# A minibinder against a Clostridium DUF4364 family protein

Target, a DUF4364 family protein from Clostridium: MFEIKDNNDVDFTQRPNPIPYNYRLSYKVSQICLILKLSVARGGVSMTKIQMLASALLSDKEAERLVDLTNGFSWNYLVRYDPTVIRALKYGLFDGLIIQQDNEKYRLSDKGKEFVRKIQNDKTLMIREKEFLNTYSQKLTENVINMLMVQWRYDDVNNK

Starting binder: MEEVIEFLRKYLSEKKPKEGKNGVLIKLAEYYVEKGNEKMYKRLASFVIINASEEEVKELLEEILKEAQ

Predicted starting complex, target first:
Amino acid sequence: MFEIKDNNDVDFTQRPNPIPYNYRLSYKVSQICLILKLSVARGGVSMTKIQMLASALLSDKEAERLVDLTNGFSWNYLVRYDPTVIRALKYGLFDGLIIQQDNEKYRLSDKGKEFVRKIQNDKTLMIREKEFLNTYSQKLTENVINMLMVQWRYDDVNNK
Amino acid sequence: MEEVIEFLRKYLSEKKPKEGKNGVLIKLAEYYVEKGNEKMYKRLASFVIINASEEEVKELLEEILKEAQ
């Protein structure tokens, strides 16, 4: 279950505070840090944005749902709150890679920025994640998220 | 409805409105959510999602103003 892929074994020198028994958590922490780096906007990155981008990175199907949203093909987007993202965020906070601001949004610390720089400089690491985030993370704007939050209020009011 | 008419007339008459195009759309969406108008909310939401142009937003707002009269 904790098998290391051949490409990951070649790059054995760096994981964010590697945990000997849980390589999936280390990967998710790395993914979240990459999201924070490539999605940063004024005021930090919200939990909602982190969850949406992390979900899109899970599969081609989830990526397509986000792409359809940002292209206006579907405005009904349900945010799936993934506990593994929350756990990775907590771990990144504990390790000092991630900072939660007073407005509850997240950003990278200086340690986190250095960690992500190593990932970005290695052309063999997280290629699909980098390509997707560089293309689509900026299309998921504060305005789009704010509109979705209006929709969620609408669902609550009308269902009561 | 008179509130929407007055709001739209002010926004459309200004050469350099303080409120950005997407901010106006979001404010209108909040109004229509409060009134339970799902159709209008979805219409406004689609323009925000695609980041519709200033001209496209203005045309939509003029249409809404015309319908409100």

All structures and outcomes here were predicted by computation, and none was measured in an experiment.

## Binder helix 3 and the surface around target W75

Round 1 made the change A45T in binder helix 3, where alanine had rested against the target's W75 and M147. The variant was predicted to bind more loosely than the starting design. It could not be placed reliably on the target, perhaps because threonine's branched, partly polar side chain suited this hydrophobic spot poorly.

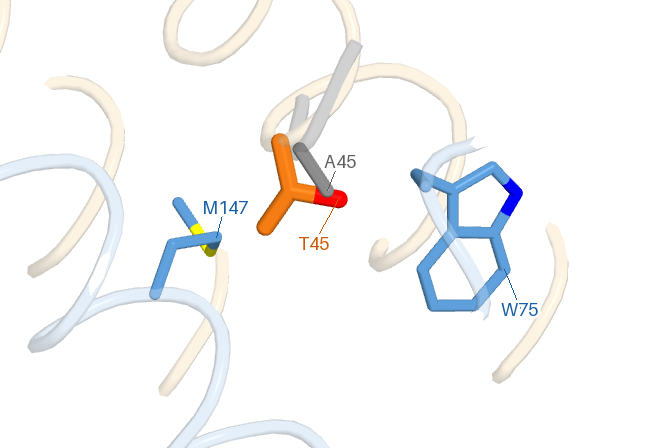
A45T laid onto the earlier pose, with the old side chain in gray, the new one in orange and target residues W75 and M147 in blue. The close-ups each come from a single predicted structure, whose polar contacts are dashed; the description keeps to bonds found in a majority of the models.

Round 2 tried I49M, a turn further along, where isoleucine had packed against the target's L69, T70 and W75. When it was introduced into the starting design, predicted binding declined. No dependable pose emerged. Methionine is also hydrophobic, but its long, flexible chain may have filled the site less snugly.

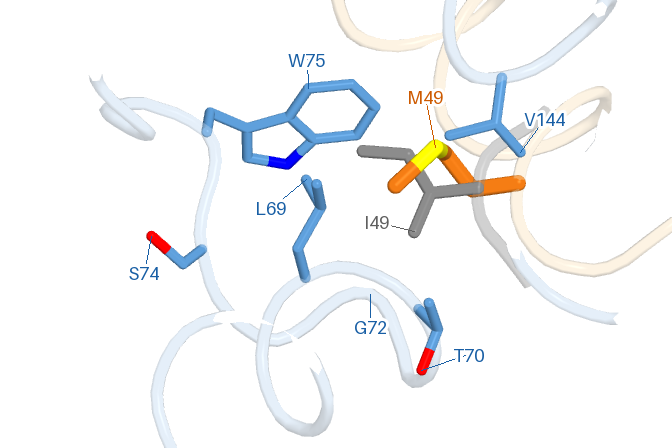
I49M among target residues including L69, T70, W75 and V144.

Round 3 tested L44F, at a helix 3 leucine that had only grazed the target's M147. The variant showed a loss of predicted affinity against the starting design. Its placement was uncertain, and so marginal a contact did not explain the result.

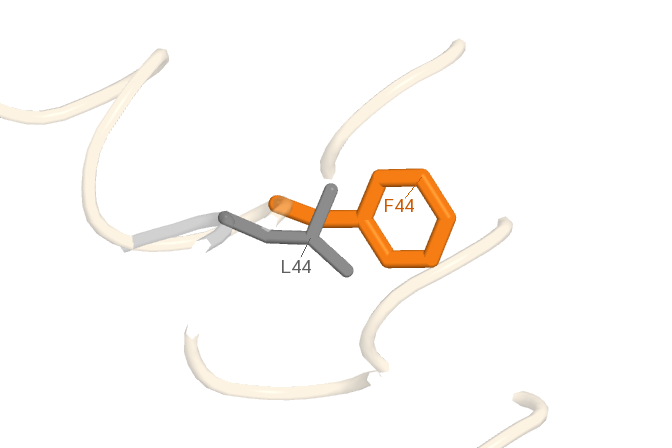
L44F, with no target residue near enough to be drawn.

Round 4 combined Y41H and A45S in helix 3. The tyrosine had packed against the target's M147, V150 and Q151 and hydrogen-bonded to the backbone at M147 and Q151, while the alanine had touched target W75 and M147. Together the changes compromised predicted affinity, and the starting design remained the current lead. The complex was not modelled with confidence. Histidine's shorter reach, serine's polarity or both could have been responsible.

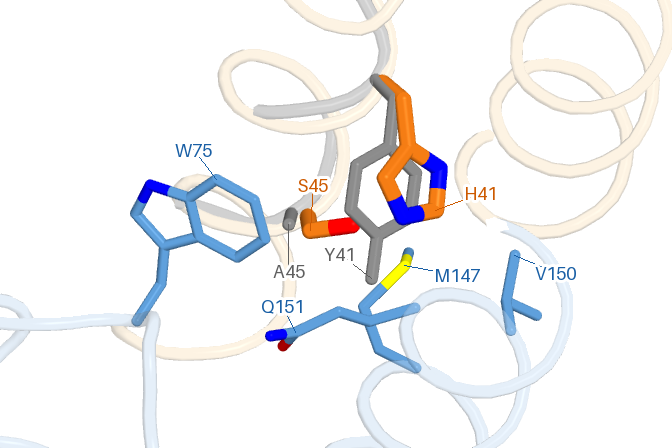
Y41H and A45S laid onto the earlier pose, with target W75, M147, V150 and Q151.

Round 5 tried I49L, again replacing the isoleucine that lay against target L69, T70 and W75. This binder was predicted to hold the target far more tightly, and it became the current lead. Leucine kept T70 and W75 and touched the target's V144 in place of L69. The two side chains are the same size, but leucine branches further from the backbone, which probably matched the site's shape better. It is also more comfortable in a helix.

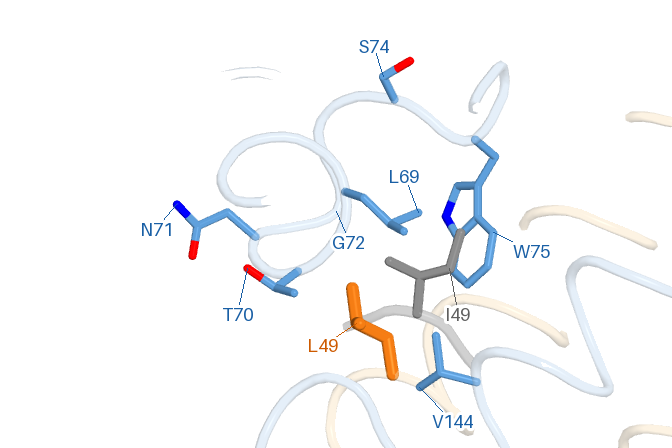
I49L beside target residues including L69, T70, W75 and V144.

## Both binder helices along the target's M147 helix

Round 6 made E34K in binder helix 2, where glutamate had brushed the target's Y154. With this change in the current lead, predicted binding improved, and E34K was carried forward alongside I49L. The lysine made no consistent contact, although binder Y41 now also packed against target W75. The lysine's own contacts did not explain the gain, which may have come indirectly from reversing the charge.

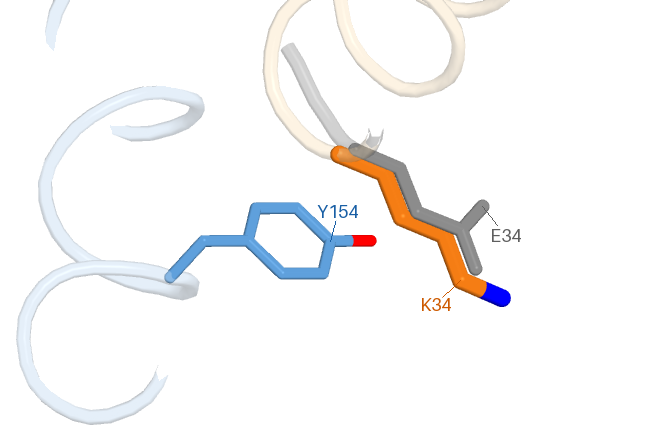
E34K near the target's Y154.

Round 7 paired Y41G with L49P. In the current lead, the tyrosine had touched target W75, M147 and Q151, with hydrogen bonds to Q151 and the M147 backbone, and the leucine had lain against target T70, W75 and V144. The variant showed a large loss of predicted affinity. It had no reliable pose. Glycine removes the whole side chain and proline tends to break a helix, so either change could have done the damage.

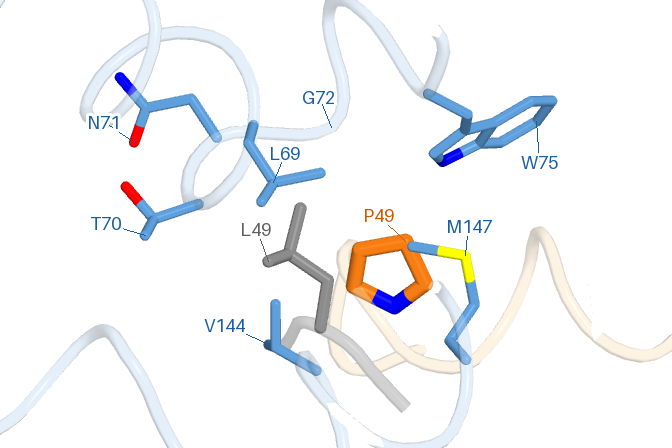
L49P with target residues including T70, W75, V144 and M147.

Round 8 tested A29H, at a helix 2 alanine that had sat against the target's M147. The change severely compromised predicted affinity relative to the current lead. The binder could no longer be positioned with confidence, suggesting that there was room here for a methyl group but not for a polar ring.

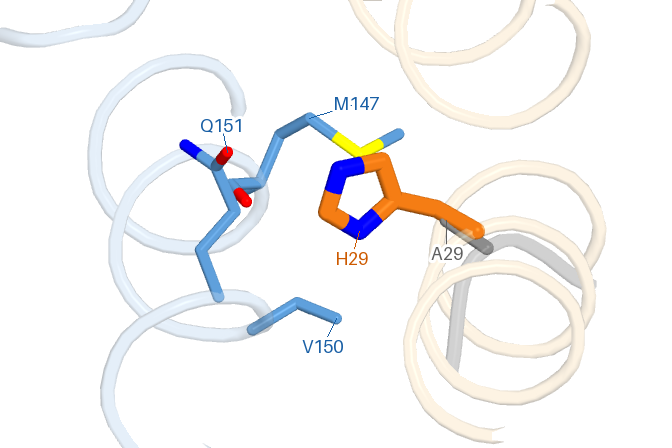
A29H laid onto the earlier pose, with target M147, V150 and Q151.

Round 9 made V33D, one turn along helix 2, where valine had contacted the target's V150 and Y154. The variant was predicted to bind more loosely than the current lead. It took up a different pose, in which aspartate had no lasting contact with the target. A carboxylate is costly to bury against nonpolar groups, which may have disfavored the earlier arrangement.

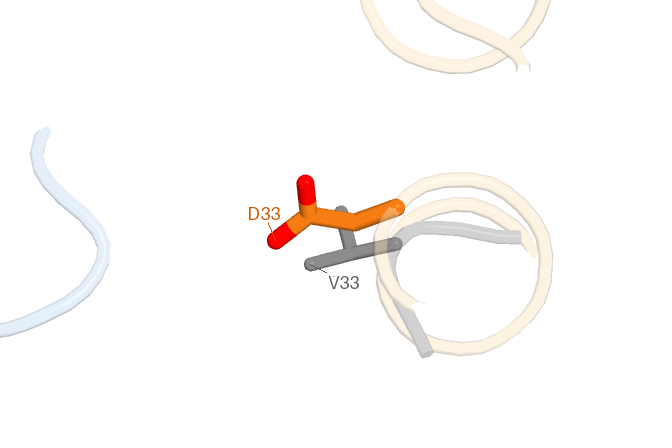
V33D with the old binder laid onto the new pose and no target residue close enough to be drawn.

Round 10 combined I26V and E30L in helix 2. The isoleucine had touched target M147, while the glutamate had packed against target V150 and formed a salt bridge with target R153. When both changes entered the current lead, predicted binding declined sharply. No trustworthy pose was found. Reduced packing from the shorter valine and removal of the glutamate's charge were both plausible causes, and this round could not separate them.

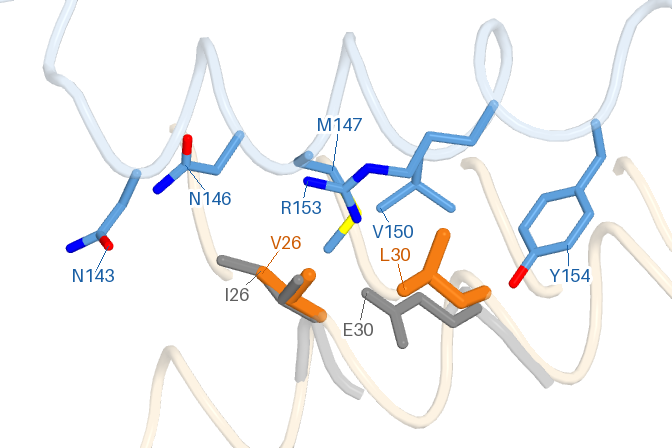
I26V and E30L laid onto the earlier pose, with target residues including M147, V150 and R153.

## From target W75 across to R153

Round 11 tried A45L, at the helix 3 alanine next to target W75 and M147. The variant showed a large loss of predicted affinity against the current lead. Its position on the target was unresolved. Since nonpolar leucine had fared poorly as well as threonine, limited space seemed a likelier explanation than polarity alone.

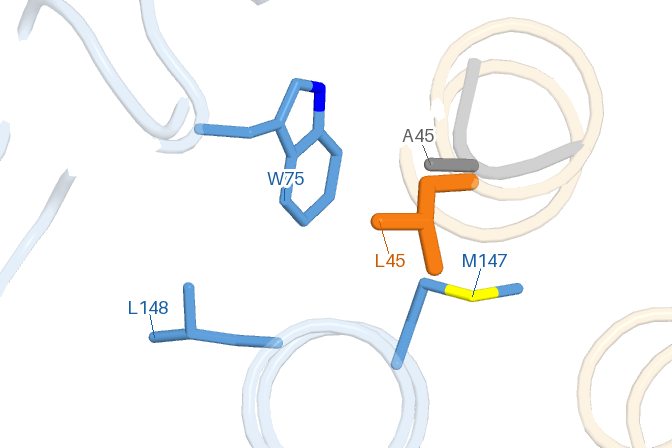
A45L laid onto the earlier pose, with target W75, M147 and L148.

Round 12 made Y41W, replacing the tyrosine that touched target W75 and both packed against and hydrogen-bonded to target M147 and Q151. The change greatly compromised predicted affinity, leaving the current lead in place. There was no convincing model of the complex. Tryptophan is aromatic too, but it is bulkier and lacks the hydroxyl, so it probably could not reproduce tyrosine's fit and hydrogen bonds.

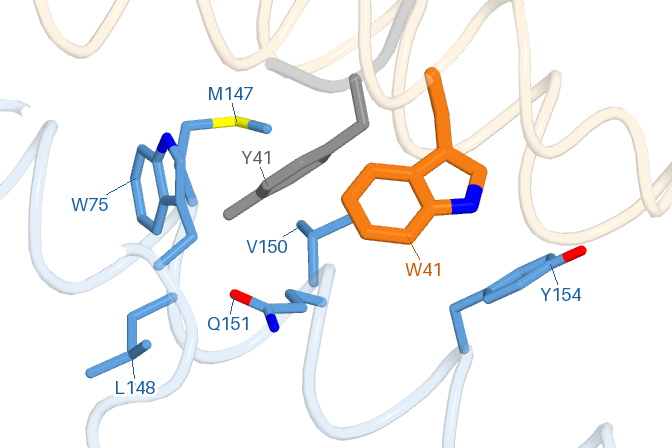
Y41W among target residues including W75, M147, V150 and Q151.

Round 13 tested E30L alone, at the glutamate that had lain against target V150 and paired with target R153. This binder was predicted to hold the target far more loosely than the current lead. Again no pose was dependable, and the result showed that a large loss did not require I26V. Leucine may have added awkward nonpolar bulk while offering nothing to replace the salt bridge.

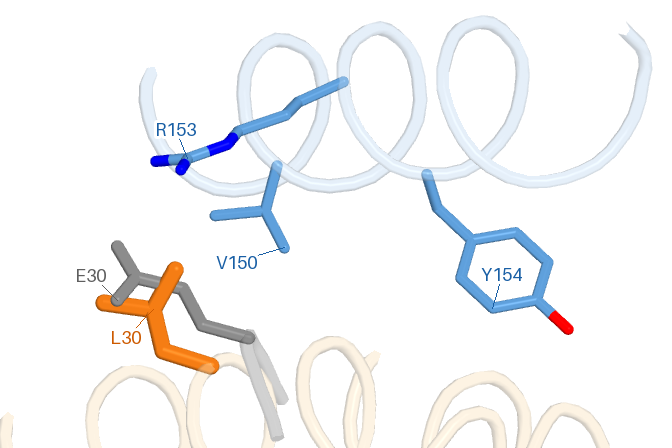
E30L beside target V150, R153 and Y154.

Round 14 made E30K, reversing the charge of the same glutamate beside target V150 and R153. When this was introduced into the current lead, predicted binding declined. Lysine packed against both target residues, but the salt bridge was gone. Its flexible chain apparently preserved some packing, which might explain why it cost less than leucine despite bringing like charges together.

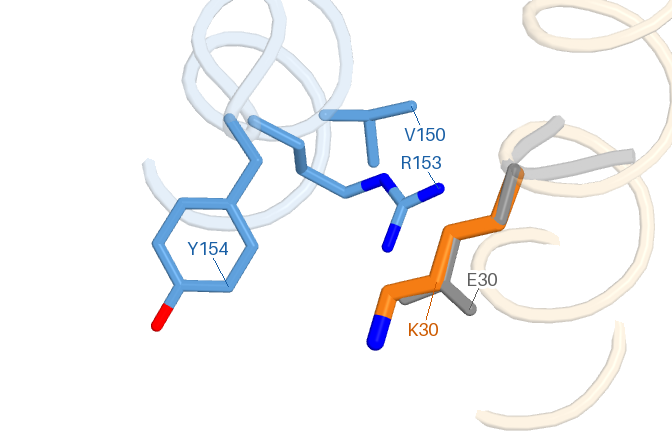
E30K beside target V150, R153 and Y154.

## The patches around target V144 and V150

Round 15 tried L49I, restoring the starting residue where leucine had contacted target T70, W75 and V144. The variant showed a large loss of predicted affinity against the current lead. Isoleucine touched target L69, W75 and V144. Elsewhere, binder K42 came to rest against W75, and binder Y41 lost its hydrogen bond to target Q151. Reaching V144 was evidently not enough, and the branch point probably affected how all of helix 3 was seated.

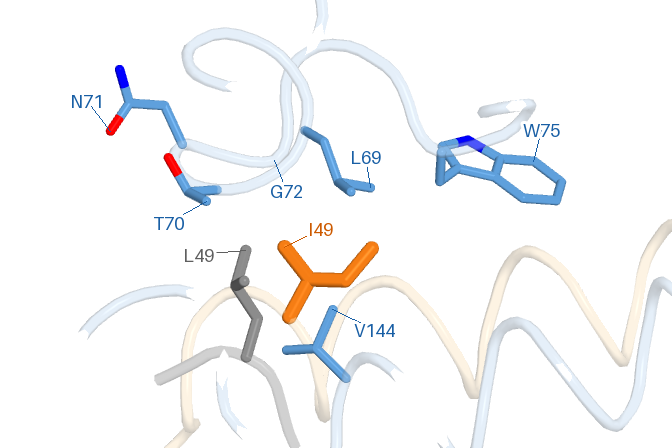
L49I among target residues including L69, T70, W75 and V144.

Round 16 combined E30G in helix 2 with S46N in helix 3. The glutamate had engaged target V150 and R153, whereas the serine had made no regular contact. Together the changes boosted predicted affinity, and both joined the current lead. Glycine only skimmed target V150 and Y154, asparagine hydrogen-bonded to target W75, and binder I26 gained packing against target N143 and N146. The new hydrogen bond, a closer approach of helix 2 or both may have outweighed the lost salt bridge, but neither change was tested alone.

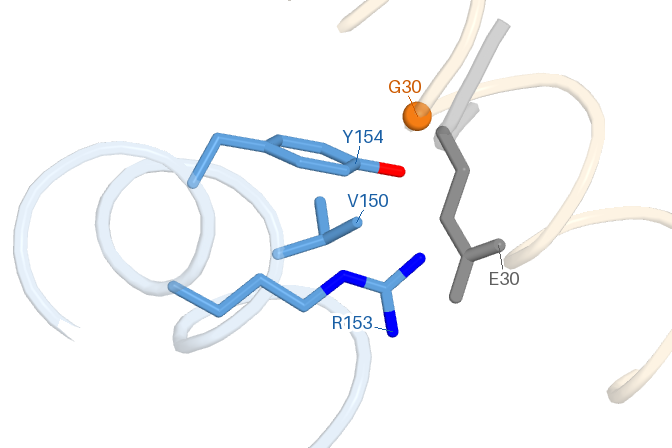
E30G beside target V150, R153 and Y154.

Round 17 made L49F, at the leucine lying against target T70, W75 and V144. The variant was predicted to bind far more loosely than the current lead and was set aside. Phenylalanine packed against target V144, M147 and L148, giving up T70 and W75, and binder N46 lost its hydrogen bond to W75. The ring was probably too large for leucine's site and settled in another direction.

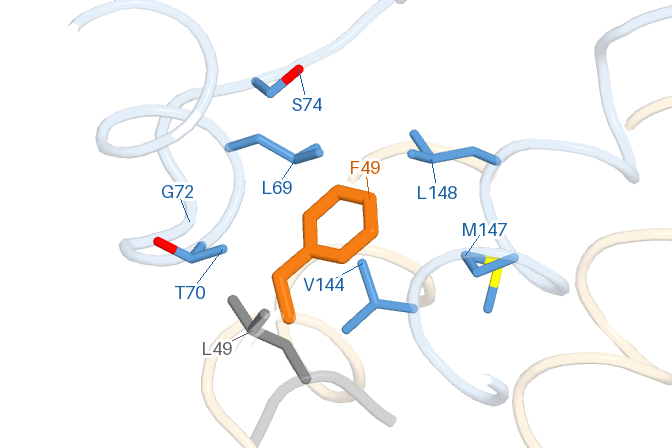
L49F among target residues including T70, V144, M147 and L148.

## The interface as a whole

The best design came from round 16 and carried E30G, E34K, S46N and I49L. It was predicted to bind far more tightly than the starting design, and its interface was modelled with confidence.

Final binder: MEEVIEFLRKYLSEKKPKEGKNGVLIKLAGYYVKKGNEKMYKRLANFVLINASEEEVKELLEEILKEAQ

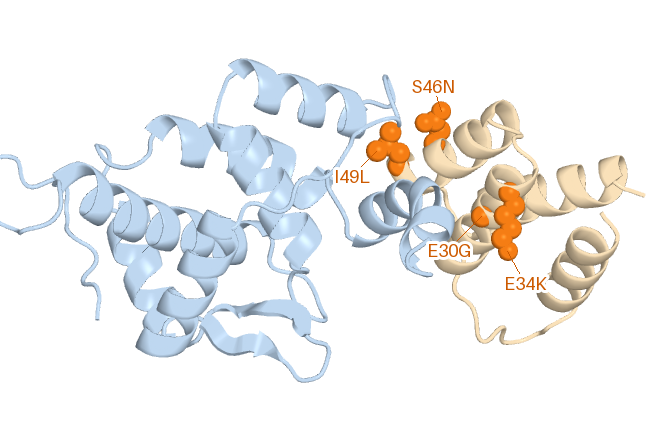
The final complex, with the target in pale blue, the binder in pale orange and the side chains that differ from the start as orange spheres.

In the final model, the interface centered on the target's M147 and W75. Binder I26, A29, Y41, A45 and V48 gathered around M147, while binder Y41, A45, N46 and L49 met W75. Binder N22 touched target N143, binder V33 now lay against target Q151, and binder K34 had reached target Y154. Binder N22 and V48 were never varied, and I26 was never varied alone, so their preferences remained open.

The predictions favored close matching of shape at the binder's central positions: leucine at 49 against target T70, W75 and V144, tyrosine at 41 for both packing and hydrogen bonds, and small alanines at 29 and 45. Around them, they favored nonpolar valine over aspartate at 33, lysine over glutamate at 34, leucine over phenylalanine at 44, and glycine at 30 together with asparagine at 46. They disfavored larger side chains at 29 and 45, tryptophan at 41, leucine or lysine at 30, and isoleucine, methionine or phenylalanine at 49, where being hydrophobic was not enough without the matching shape.